How does a small helical protein grip a surface where charged, polar and greasy side chains lie close together? The target here, a DNA-binding ArsR family transcriptional regulator from Actinomycetes, offers arginines, lysine and histidines interspersed with leucines, proline and alanines. A binder must cover the nonpolar patches while repaying each polar group for the water it loses. All structures and binding effects below are computed, not measured, and may be mistaken.

Target sequence: MTATDPRLRAMAHPVRLRMLSLMWSAPLSAAELARELDISHALASQHLRKLDTAGFVELVEVRAHRGGRERRYRTVRGTPLSDEQVGTPLVAESLAHNLRERAARRTRATAGVTTDAELWVAPEVWDDVRQRLAALMADLHDAAQVPHAPGTVRVGTTLMAFLLDEPTPAQSSRA

Starting binder, a 63-residue minibinder: MTADEIDEKLERYVDRLERGGRLTREEIEEAVFLIKEYIRMGHKVTALIIKRDIEELLEEQAQ

Predicted starting complex, target first:
């Protein structure tokens, strides 16, 4: 059994993935993360240290705060893992969990996007679609404001799209 | 123990193992117990992820 990359292990956790998403467009402290995720401050701090040690977040601000200093972190652009490494079954399991949890909280009677497909397309069609999907998600992330900012809506997204392996043709013995 | 306290303790075991530390027999038995409790409380996916992390780290130390 091949040992899991420690950085992949740090990322492959439902809570830590949510933390990375929250810190993408705005720096947040452990206290802010704990409130947003409805977990203890101690647990949020522990997860944040794991992400920091693995190189996924960076300290960007220290504020004076009653009783000490508040450290605020932001998700580093350009994750230290390649897309191929992130797309492993280990990360996929955490994303699936987050998808399920978010779907249970979907606002009824509002527009959304739902798709599920296994398709055969020309390679250039896939290259174009992949790039457009990445750009759309980047636009969404770039438009994100601090949590609960007035006039915003809370959007949950989970996306994986990738090429599938071609199986070795099996010899058919009948129809 | 609350669900968060269980997660915190299990993650501290993972942290120790990642830094090259060891778990005692009693600590391994506690980790097994806490994983089962975390599953019972409805946190199966997270519990199994932590279980796998601990198992992989222990296997790495045996090499």
């Amino acid at each position: 059994m091949t040992a899991t990359d420690p950085r992949l292990r740090a990322m492959a956790h439902p809570v830590r993935l949510r933390m990375l998403s929250l810190m993408w467009s705005a720096p947040l402290s452990a206290a802010e993360l704990a409130r947003e995720l409805d977990i203890s401050h101690a647990l949020a701090s522990q997860h944040l240290r794991k992400l920091d040690t693995a190189g996924f977040v960076e300290l960007v601000e220290v504020r004076a705060h009653r009783g000490g200093r508040e450290r605020r972190y932001r998700t580093v652009r350009g994750t230290p893992l390649s897309d191929e490494q992130v797309g492993t079954p280990l990360v996929a399991e955490s994303l699936a969990h987050n998808l399920r949890e978010r779907a249970a909280r979907r606002t009824r009677a509002t527009a959304g996007v739902t798709t599920d497909a296994e398709l055969w397309v020309a390679p250039e069609v896939w290259d174009d679609v992949r790039q457009r999907l990445a750009a759309l998600m980047a636009d969404l992330h770039d438009a994100a404001q601090v949590p609960h900012a007035p006039g915003t809506v809370r959007v949950g997204t989970t996306l994986m799209a990738f090429l599938l392996d071609e199986p070795t043709p099996a010899q058919s013995s009948r129809a | 123990m609350t669900a968060d306290e269980i997660d915190e303790k299990l993650e501290r075991y993972v942290d120790r193992l990642e830094r090259g530390g060891r778990l005692t027999r009693e600590e391994i038995e506690e980790a097994v117990f806490l994983i089962k409790e975390y599953i019972r409380m409805g946190h199966k996916v997270t519990a199994l992820i932590i279980k796998r992390d601990i198992e992989e780290l222990l296997e790495e130390q045996a090499q």

The binder meets the target with its first and third helices. Each mutant is built on and compared with the current lead, the best design up to that point.

Should E8M go forward into affinity maturation? The binder's Glu8, in helix 1, hydrogen-bonds to the target's Ser40 and rests against Ala42 and Leu43.

Yes; it is predicted to boost binding, and this mutant becomes the current lead. Met8 keeps the target's Ala42 and Leu43, adds contact with Gln46 and hydrogen-bonds to it through the backbone. Binder Asp4 gains a hydrogen bond to target Ser40, and binder Asp7 to His13 and His47, while binder Glu56 and Glu60 lose their salt bridges to target Arg9. Methionine probably suits the nonpolar Ala42 and Leu43 better than a carboxylate does.

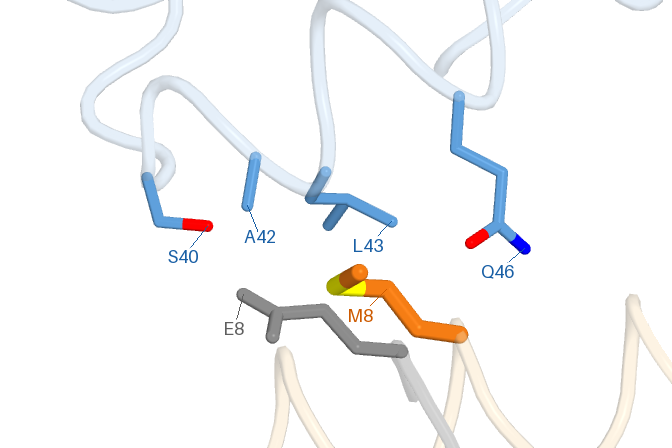
E8M beside Ser40, Ala42, Leu43 and Gln46, with the old side chain gray, the new one orange and target residues blue. Throughout, dashed lines are the polar contacts of just the one model drawn; the text counts only contacts that most of the models share.

Does D4T+E11Q+V45T at least match the current lead? In helix 1, Asp4 hydrogen-bonds to the target's Ser40 and lies against Ile39 and Leu43, while Glu11 pairs with target Arg16 and Lys50. Val45, in helix 3, touches target His97.

No, it falls far short in the prediction. The model cannot place this binder with confidence. Removing helix 1 acids that have target partners is a plausible cause, but no single mutation can be blamed.

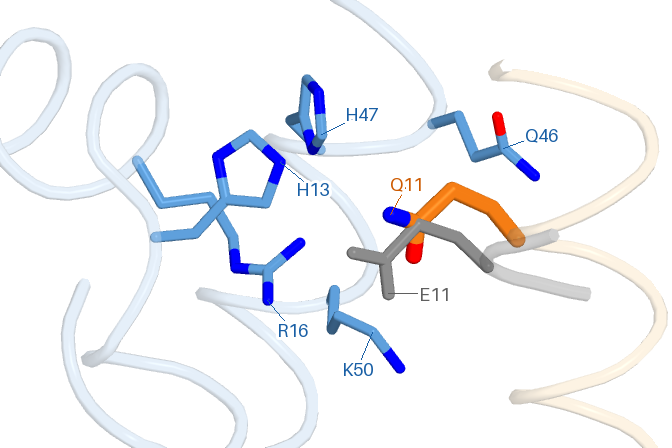
E11Q with target His13, Arg16, Gln46, His47 and Lys50.

Is D7H+T46V enhancing, neutral or detrimental? The binder's Asp7, in helix 1, hydrogen-bonds to target His13 and His47 and touches Leu43. Thr46, in helix 3, also meets target His13.

Strongly detrimental, by prediction. The binder shifts: His7 merely touches target His13, and Val46 lies against target Leu90 and Glu93. Binder Asp4 abandons target Ile39 and Ser40 for His13 and His47. Its move suggests that these histidines favor an acidic partner, though either mutation could drive the shift.

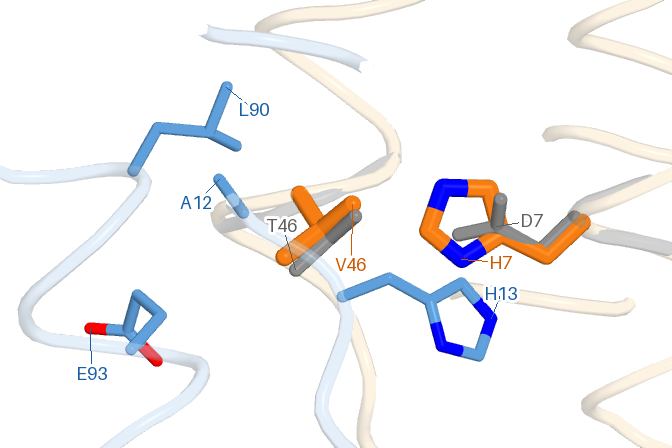
D7H+T46V with target Ala12, His13, Leu90 and Glu93, the old binder overlaid on the new pose.

Is E11K+E18K+E60R expected to increase affinity? The binder's Glu11 pairs with target Arg16 and Lys50, and Glu18, farther along helix 1, with Arg9 and Lys50. Glu60, late in helix 3, touches target Ala3.

No; a large decrease is expected, and no reliable binding pose emerges. Turning these acids into bases in front of a positively charged surface probably replaces attraction with repulsion.

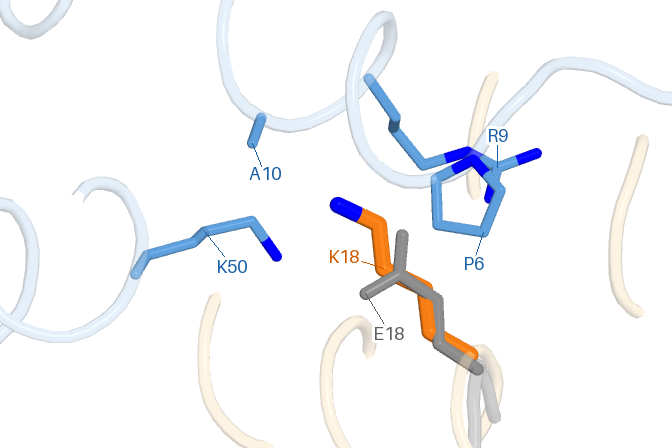
E18K with target Pro6, Arg9, Ala10 and Lys50, the mutant overlaid on the earlier design's pose.

Should D4Q+R52E be carried forward? The binder's Asp4 holds the target's Ser40 by hydrogen bonds, and Arg52, in helix 3, forms a salt bridge with target Glu93.

No; it is predicted to undermine binding severely. The complex is too uncertain for its contacts to be read. Binder Glu52 may repel target Glu93, but the change at position 4 could also contribute.

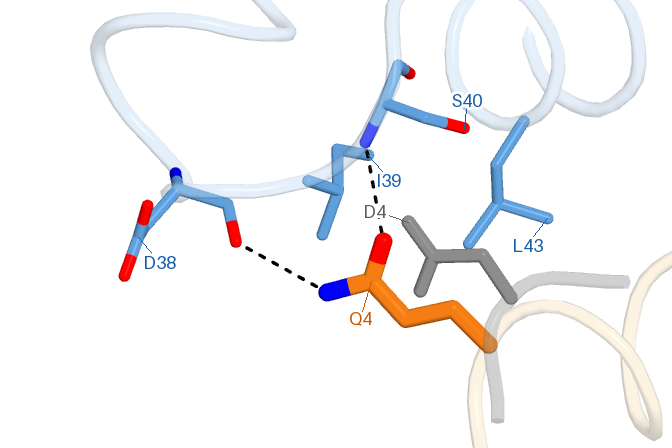
D4Q with target Asp38, Ile39, Ser40 and Leu43.

Suppose a binder must be at least as good as the current lead: does D4E+R12I clear that bar? Asp4 sits against target Ile39, Ser40 and Leu43, whereas Arg12, also in helix 1, only grazes target Gln46.

No, it is computed to fall well below. Yet Glu4 keeps the aspartate's contacts, and Ile12 still grazes target Gln46. Binder Asp7 loses its hydrogen bond to target His47, but that hardly explains so large a drop.

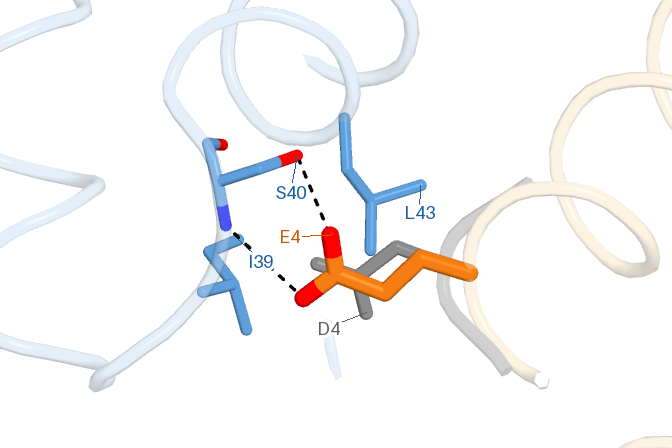
D4E with target Ile39, Ser40 and Leu43.

How would you classify E11D: enhancing, neutral or detrimental? The binder's Glu11 bridges the target's Arg16 and Lys50.

Detrimental, according to the model. Asp11 retains both salt bridges and adds a hydrogen bond to target Gln46, while binder Asp7 loses its bond to target His47. The charge is unchanged, so reach may matter: the shorter acid might meet its partners only at some cost to its neighbors.

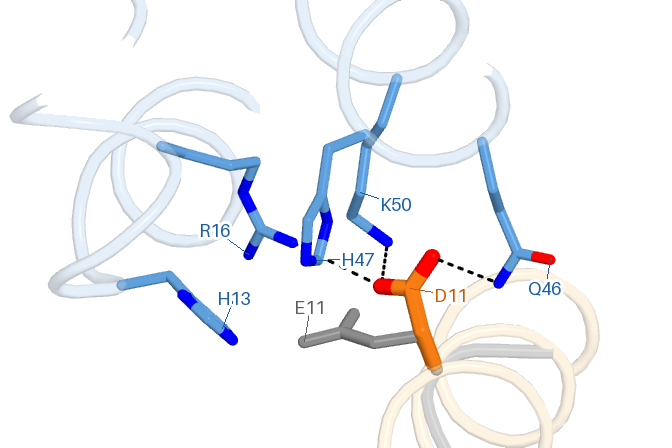
E11D with target His13, Arg16, Gln46, His47 and Lys50.

Is higher affinity expected from E11Q+I49Y? Glu11 pairs with target Arg16 and Lys50, and Ile49, in helix 3, nestles against target Pro14, Leu90 and Ser94.

No; a steep decrease is expected. Gln11 hydrogen-bonds to target Arg16 and touches His47, but the salt bridges are gone. Tyr49 extends to target Ala12 and Glu93 and hydrogen-bonds to Ser94 and the Leu90 backbone. The lost charge may outweigh these additions, or the ring may crowd the site; this mutant cannot separate the two.

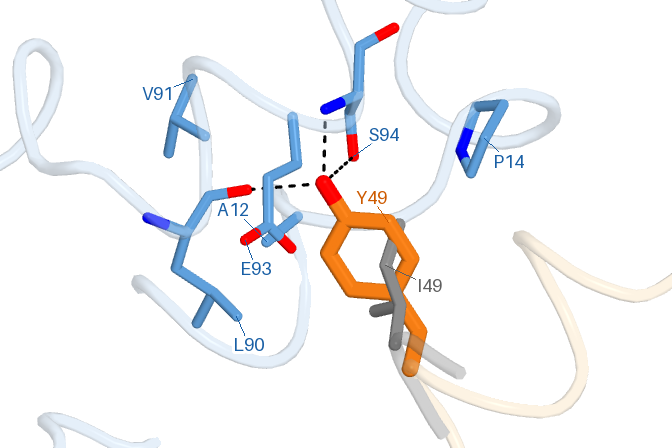
I49Y with target Ala12, Pro14, Leu90, Val91, Glu93 and Ser94.

Does D53E+E56R belong in affinity maturation? In helix 3, Asp53 lies against target Arg9 and forms a salt bridge with it, and Glu56 hydrogen-bonds to target Thr4.

No; predicted binding suffers badly. Glu53 only brushes target Arg9 and Ala12, and Arg56 scarcely reaches Thr4, although binder Glu60 gains a hydrogen bond to the Thr4 backbone. Looser packing on the target's Arg9, or an added positive charge nearby, could be responsible.

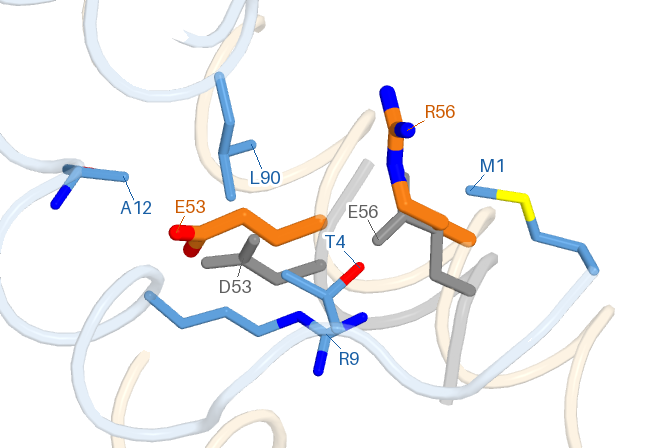
D53E+E56R with target Met1, Thr4, Arg9, Ala12 and Leu90.

Does E11F+E18D hold its own against the current lead? Both binder glutamates pair with the target's Lys50; Glu11 also engages Arg16, and Glu18 engages Arg9.

No, it is predicted to be far weaker, with no dependable docked arrangement. Phenylalanine cannot form salt bridges and aspartate has less reach, so both changes could loosen helix 1.

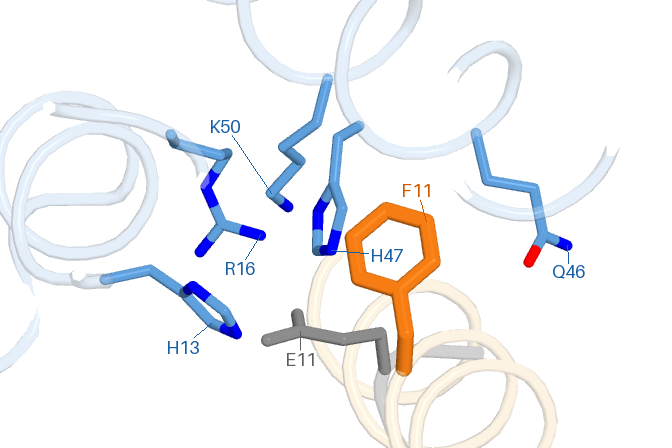
E11F with target His13, Arg16, Gln46, His47 and Lys50.

Is the effect of D53N+E56D enhancing, neutral or detrimental? The binder's Asp53 is salt-bridged to target Arg9, and Glu56 hydrogen-bonds to target Thr4.

Enhancing, in the prediction, so this mutant becomes the current lead. Asn53 still rests on target Arg9 without the salt bridge, Asp56 has no lasting target contact, and binder Ile49 gains contact with target Ala12. The contacts do not readily explain the gain. Size may matter more than charge at position 53, but neither mutation is tested alone.

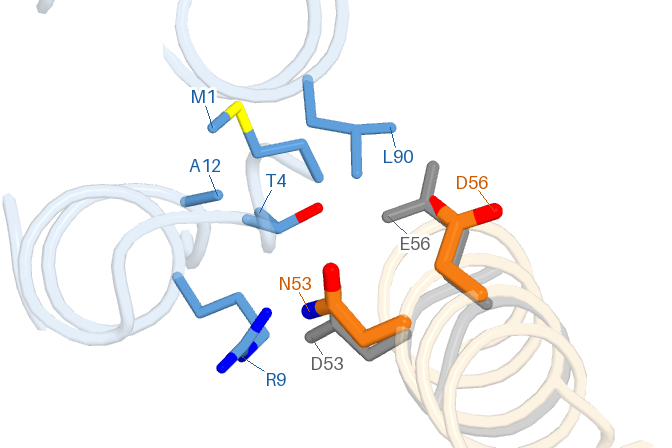
D53N+E56D with target Met1, Thr4, Arg9, Ala12 and Leu90.

Is D7E+R19E+E59R expected to raise affinity? In the current lead, Asp7 hydrogen-bonds to target His13 and touches Leu43. Arg19 in helix 1 and Glu59 in helix 3 have no persistent target partners.

Yes, an increase is expected, and all three mutations pass into the current lead. Glu7 hydrogen-bonds to both target His13 and His47 while keeping Leu43. Glu19 and Arg59 stay clear of the target, and a few contacts elsewhere lapse, including binder Ile49 with target Ala12. The longer acid may span the histidines more easily, though the other mutations could act through overall electrostatics or helix stability.

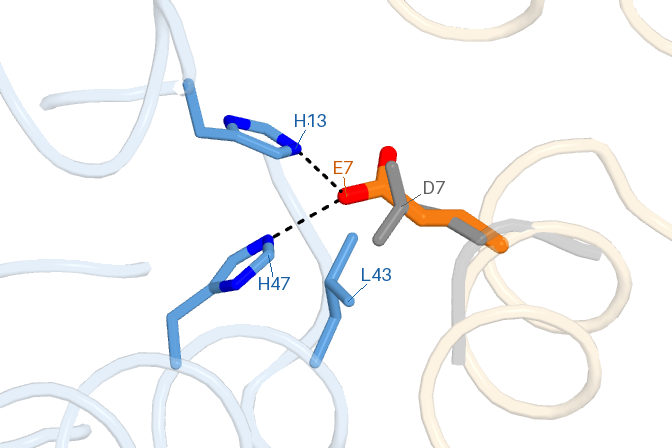
D7E with target His13, Leu43 and His47.

Should L57Q be taken into affinity maturation? The binder's Leu57, in helix 3, lies against the target's Arg9.

No; it is computed to weaken binding greatly. Gln57 still touches target Arg9, and binder Glu11 and Ile49 even gain contact with target His47 and Glu93, respectively. Leucine may cover the arginine's hydrocarbon stem better than a polar amide does, or better support the binder's fold.

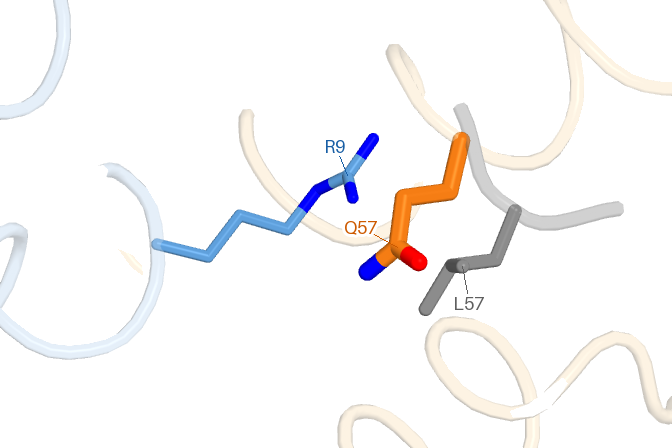
L57Q with target Arg9.

Is D4V+R12Q at least as good as the current lead? Asp4 hydrogen-bonds to target Ser40, including its backbone, and contacts Ile39 and Leu43. The binder's Arg12 skims target Gln46.

No, the model puts it far behind. Val4 touches only target Ser40, without hydrogen bonding, while Gln12 remains marginal and binder Glu11 regains a salt bridge to target Lys50. The lost polar anchor is a likely cause, although position 12 changes too.

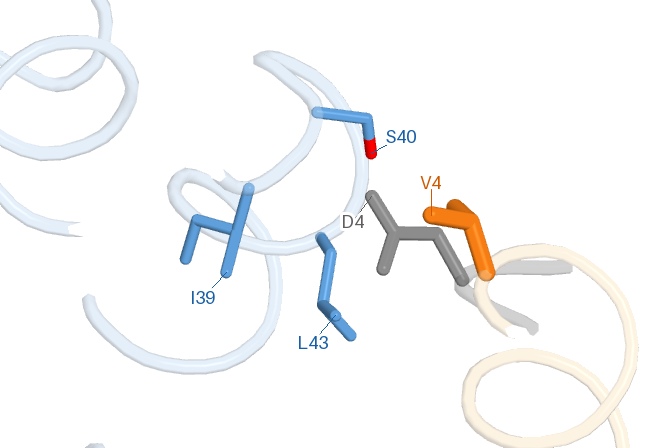
D4V with target Ile39, Ser40 and Leu43.

Where does E11D+E60R fall: enhancing, neutral or detrimental? The binder's Glu11 now pairs with target Arg16, and Glu60 touches target Ala3.

It is predicted to be detrimental. Asp11 gives up the target's Arg16 for Lys50 and Gln46, and Arg60 comes close to target Arg9. Like-charge repulsion may hurt, but E11D alone was already unfavorable in an earlier lead.

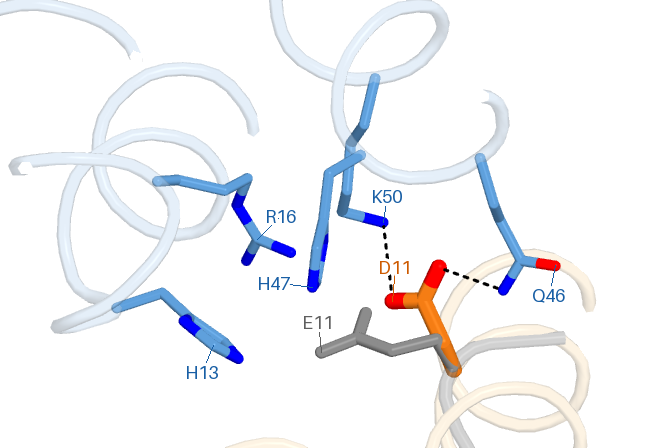
E11D with target His13, Arg16, Gln46, His47 and Lys50.

Would you expect D4Y+V45T+N53Q to increase affinity? Asp4 is hydrogen-bonded to target Ser40, Val45 touches target His97, and Asn53 rests on target Arg9.

No; a decrease is expected. Tyr4 contacts target Ser40 and Leu43 but loses the hydrogen bonds. Thr45 keeps target His97, and Gln53 adds hydrogen bonds to the target backbone at Arg9 and Ala12. These gains perhaps fail to offset the loss at position 4.

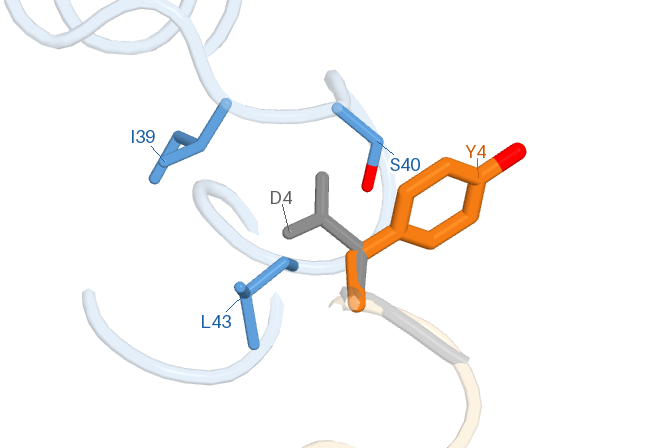
D4Y with target Ile39, Ser40 and Leu43.

Should D4Q on its own go forward? The binder's Asp4 bonds to target Ser40 while lying against Ile39 and Leu43.

No; it is predicted to undermine binding. Gln4 keeps the Ser40 hydrogen bonds and touches both nonpolar target residues, so the contacts explain little. Since the glutamate mutant also fares poorly, the site may prefer aspartate's combination of short reach and negative charge.

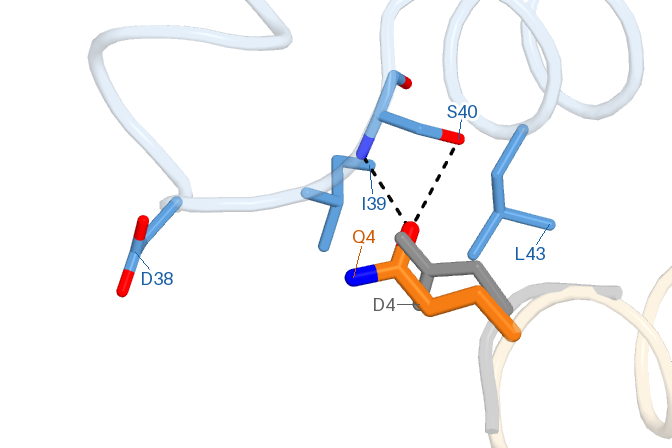
D4Q with target Asp38, Ile39, Ser40 and Leu43.

Does V45I+L57F clear the bar set by the current lead? In helix 3, Val45 meets target His97 and Leu57 meets target Arg9.

No, its predicted binding falls far short. Ile45 and Phe57 keep the same partners, leaving no clear explanation. The extra bulk may fit poorly at either position.

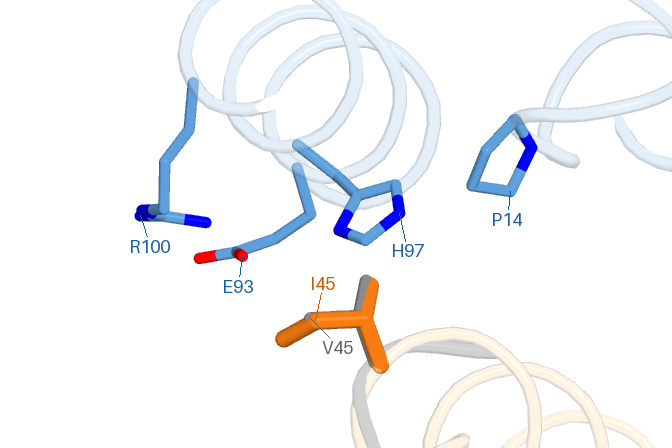
V45I with target Pro14, Glu93, His97 and Arg100.

The best design overall carries E8M+D53N+E56D+D7E+R19E+E59R. It is predicted to bind far better than the starting binder, with a confidently modelled interface.

Final sequence: MTADEIEMKLERYVDRLEEGGRLTREEIEEAVFLIKEYIRMGHKVTALIIKRNIEDLLREQAQ

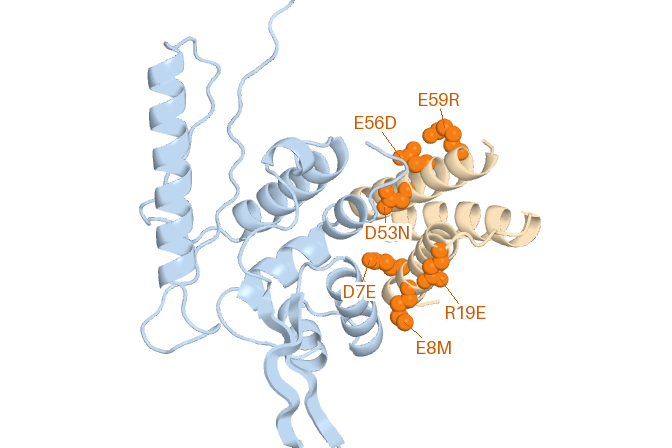
The whole final complex, with the target pale blue, the binder pale orange and side chains that differ from the start as orange spheres.

What, then, does this target want? On helix 1, the predictions favor a row of acids around one nonpolar residue. Binder Asp4 holds target Ser40, Glu7 spans His13 and His47, Glu11 pairs with Arg16, Asp15 with Lys50, and Glu18 with Arg9 and Lys50. Between them, Met8 covers target Ala42, Leu43 and Gln46. Single mutations support the choices at positions 4, 8 and 11; the case for Glu7 and Glu18 rests on combined changes, and Asp15 is never varied.

On helix 3, the predictions favor modest, mostly uncharged side chains: Val45 on target His97, Thr46 on His13, Ile49 on Pro14 and Leu90, and Asn53 and Leu57 on Arg9, with only Leu57 tested alone. Binder Arg52 and Glu60 add contact with target Leu90 and Ala3, respectively. The predictions argue against replacing Asp4, shortening or neutralizing Glu11, making position 57 polar, or pointing positive charges at the target's basic residues. Mutants with bulkier groups on helix 3 also fare poorly, even when they add hydrogen bonds.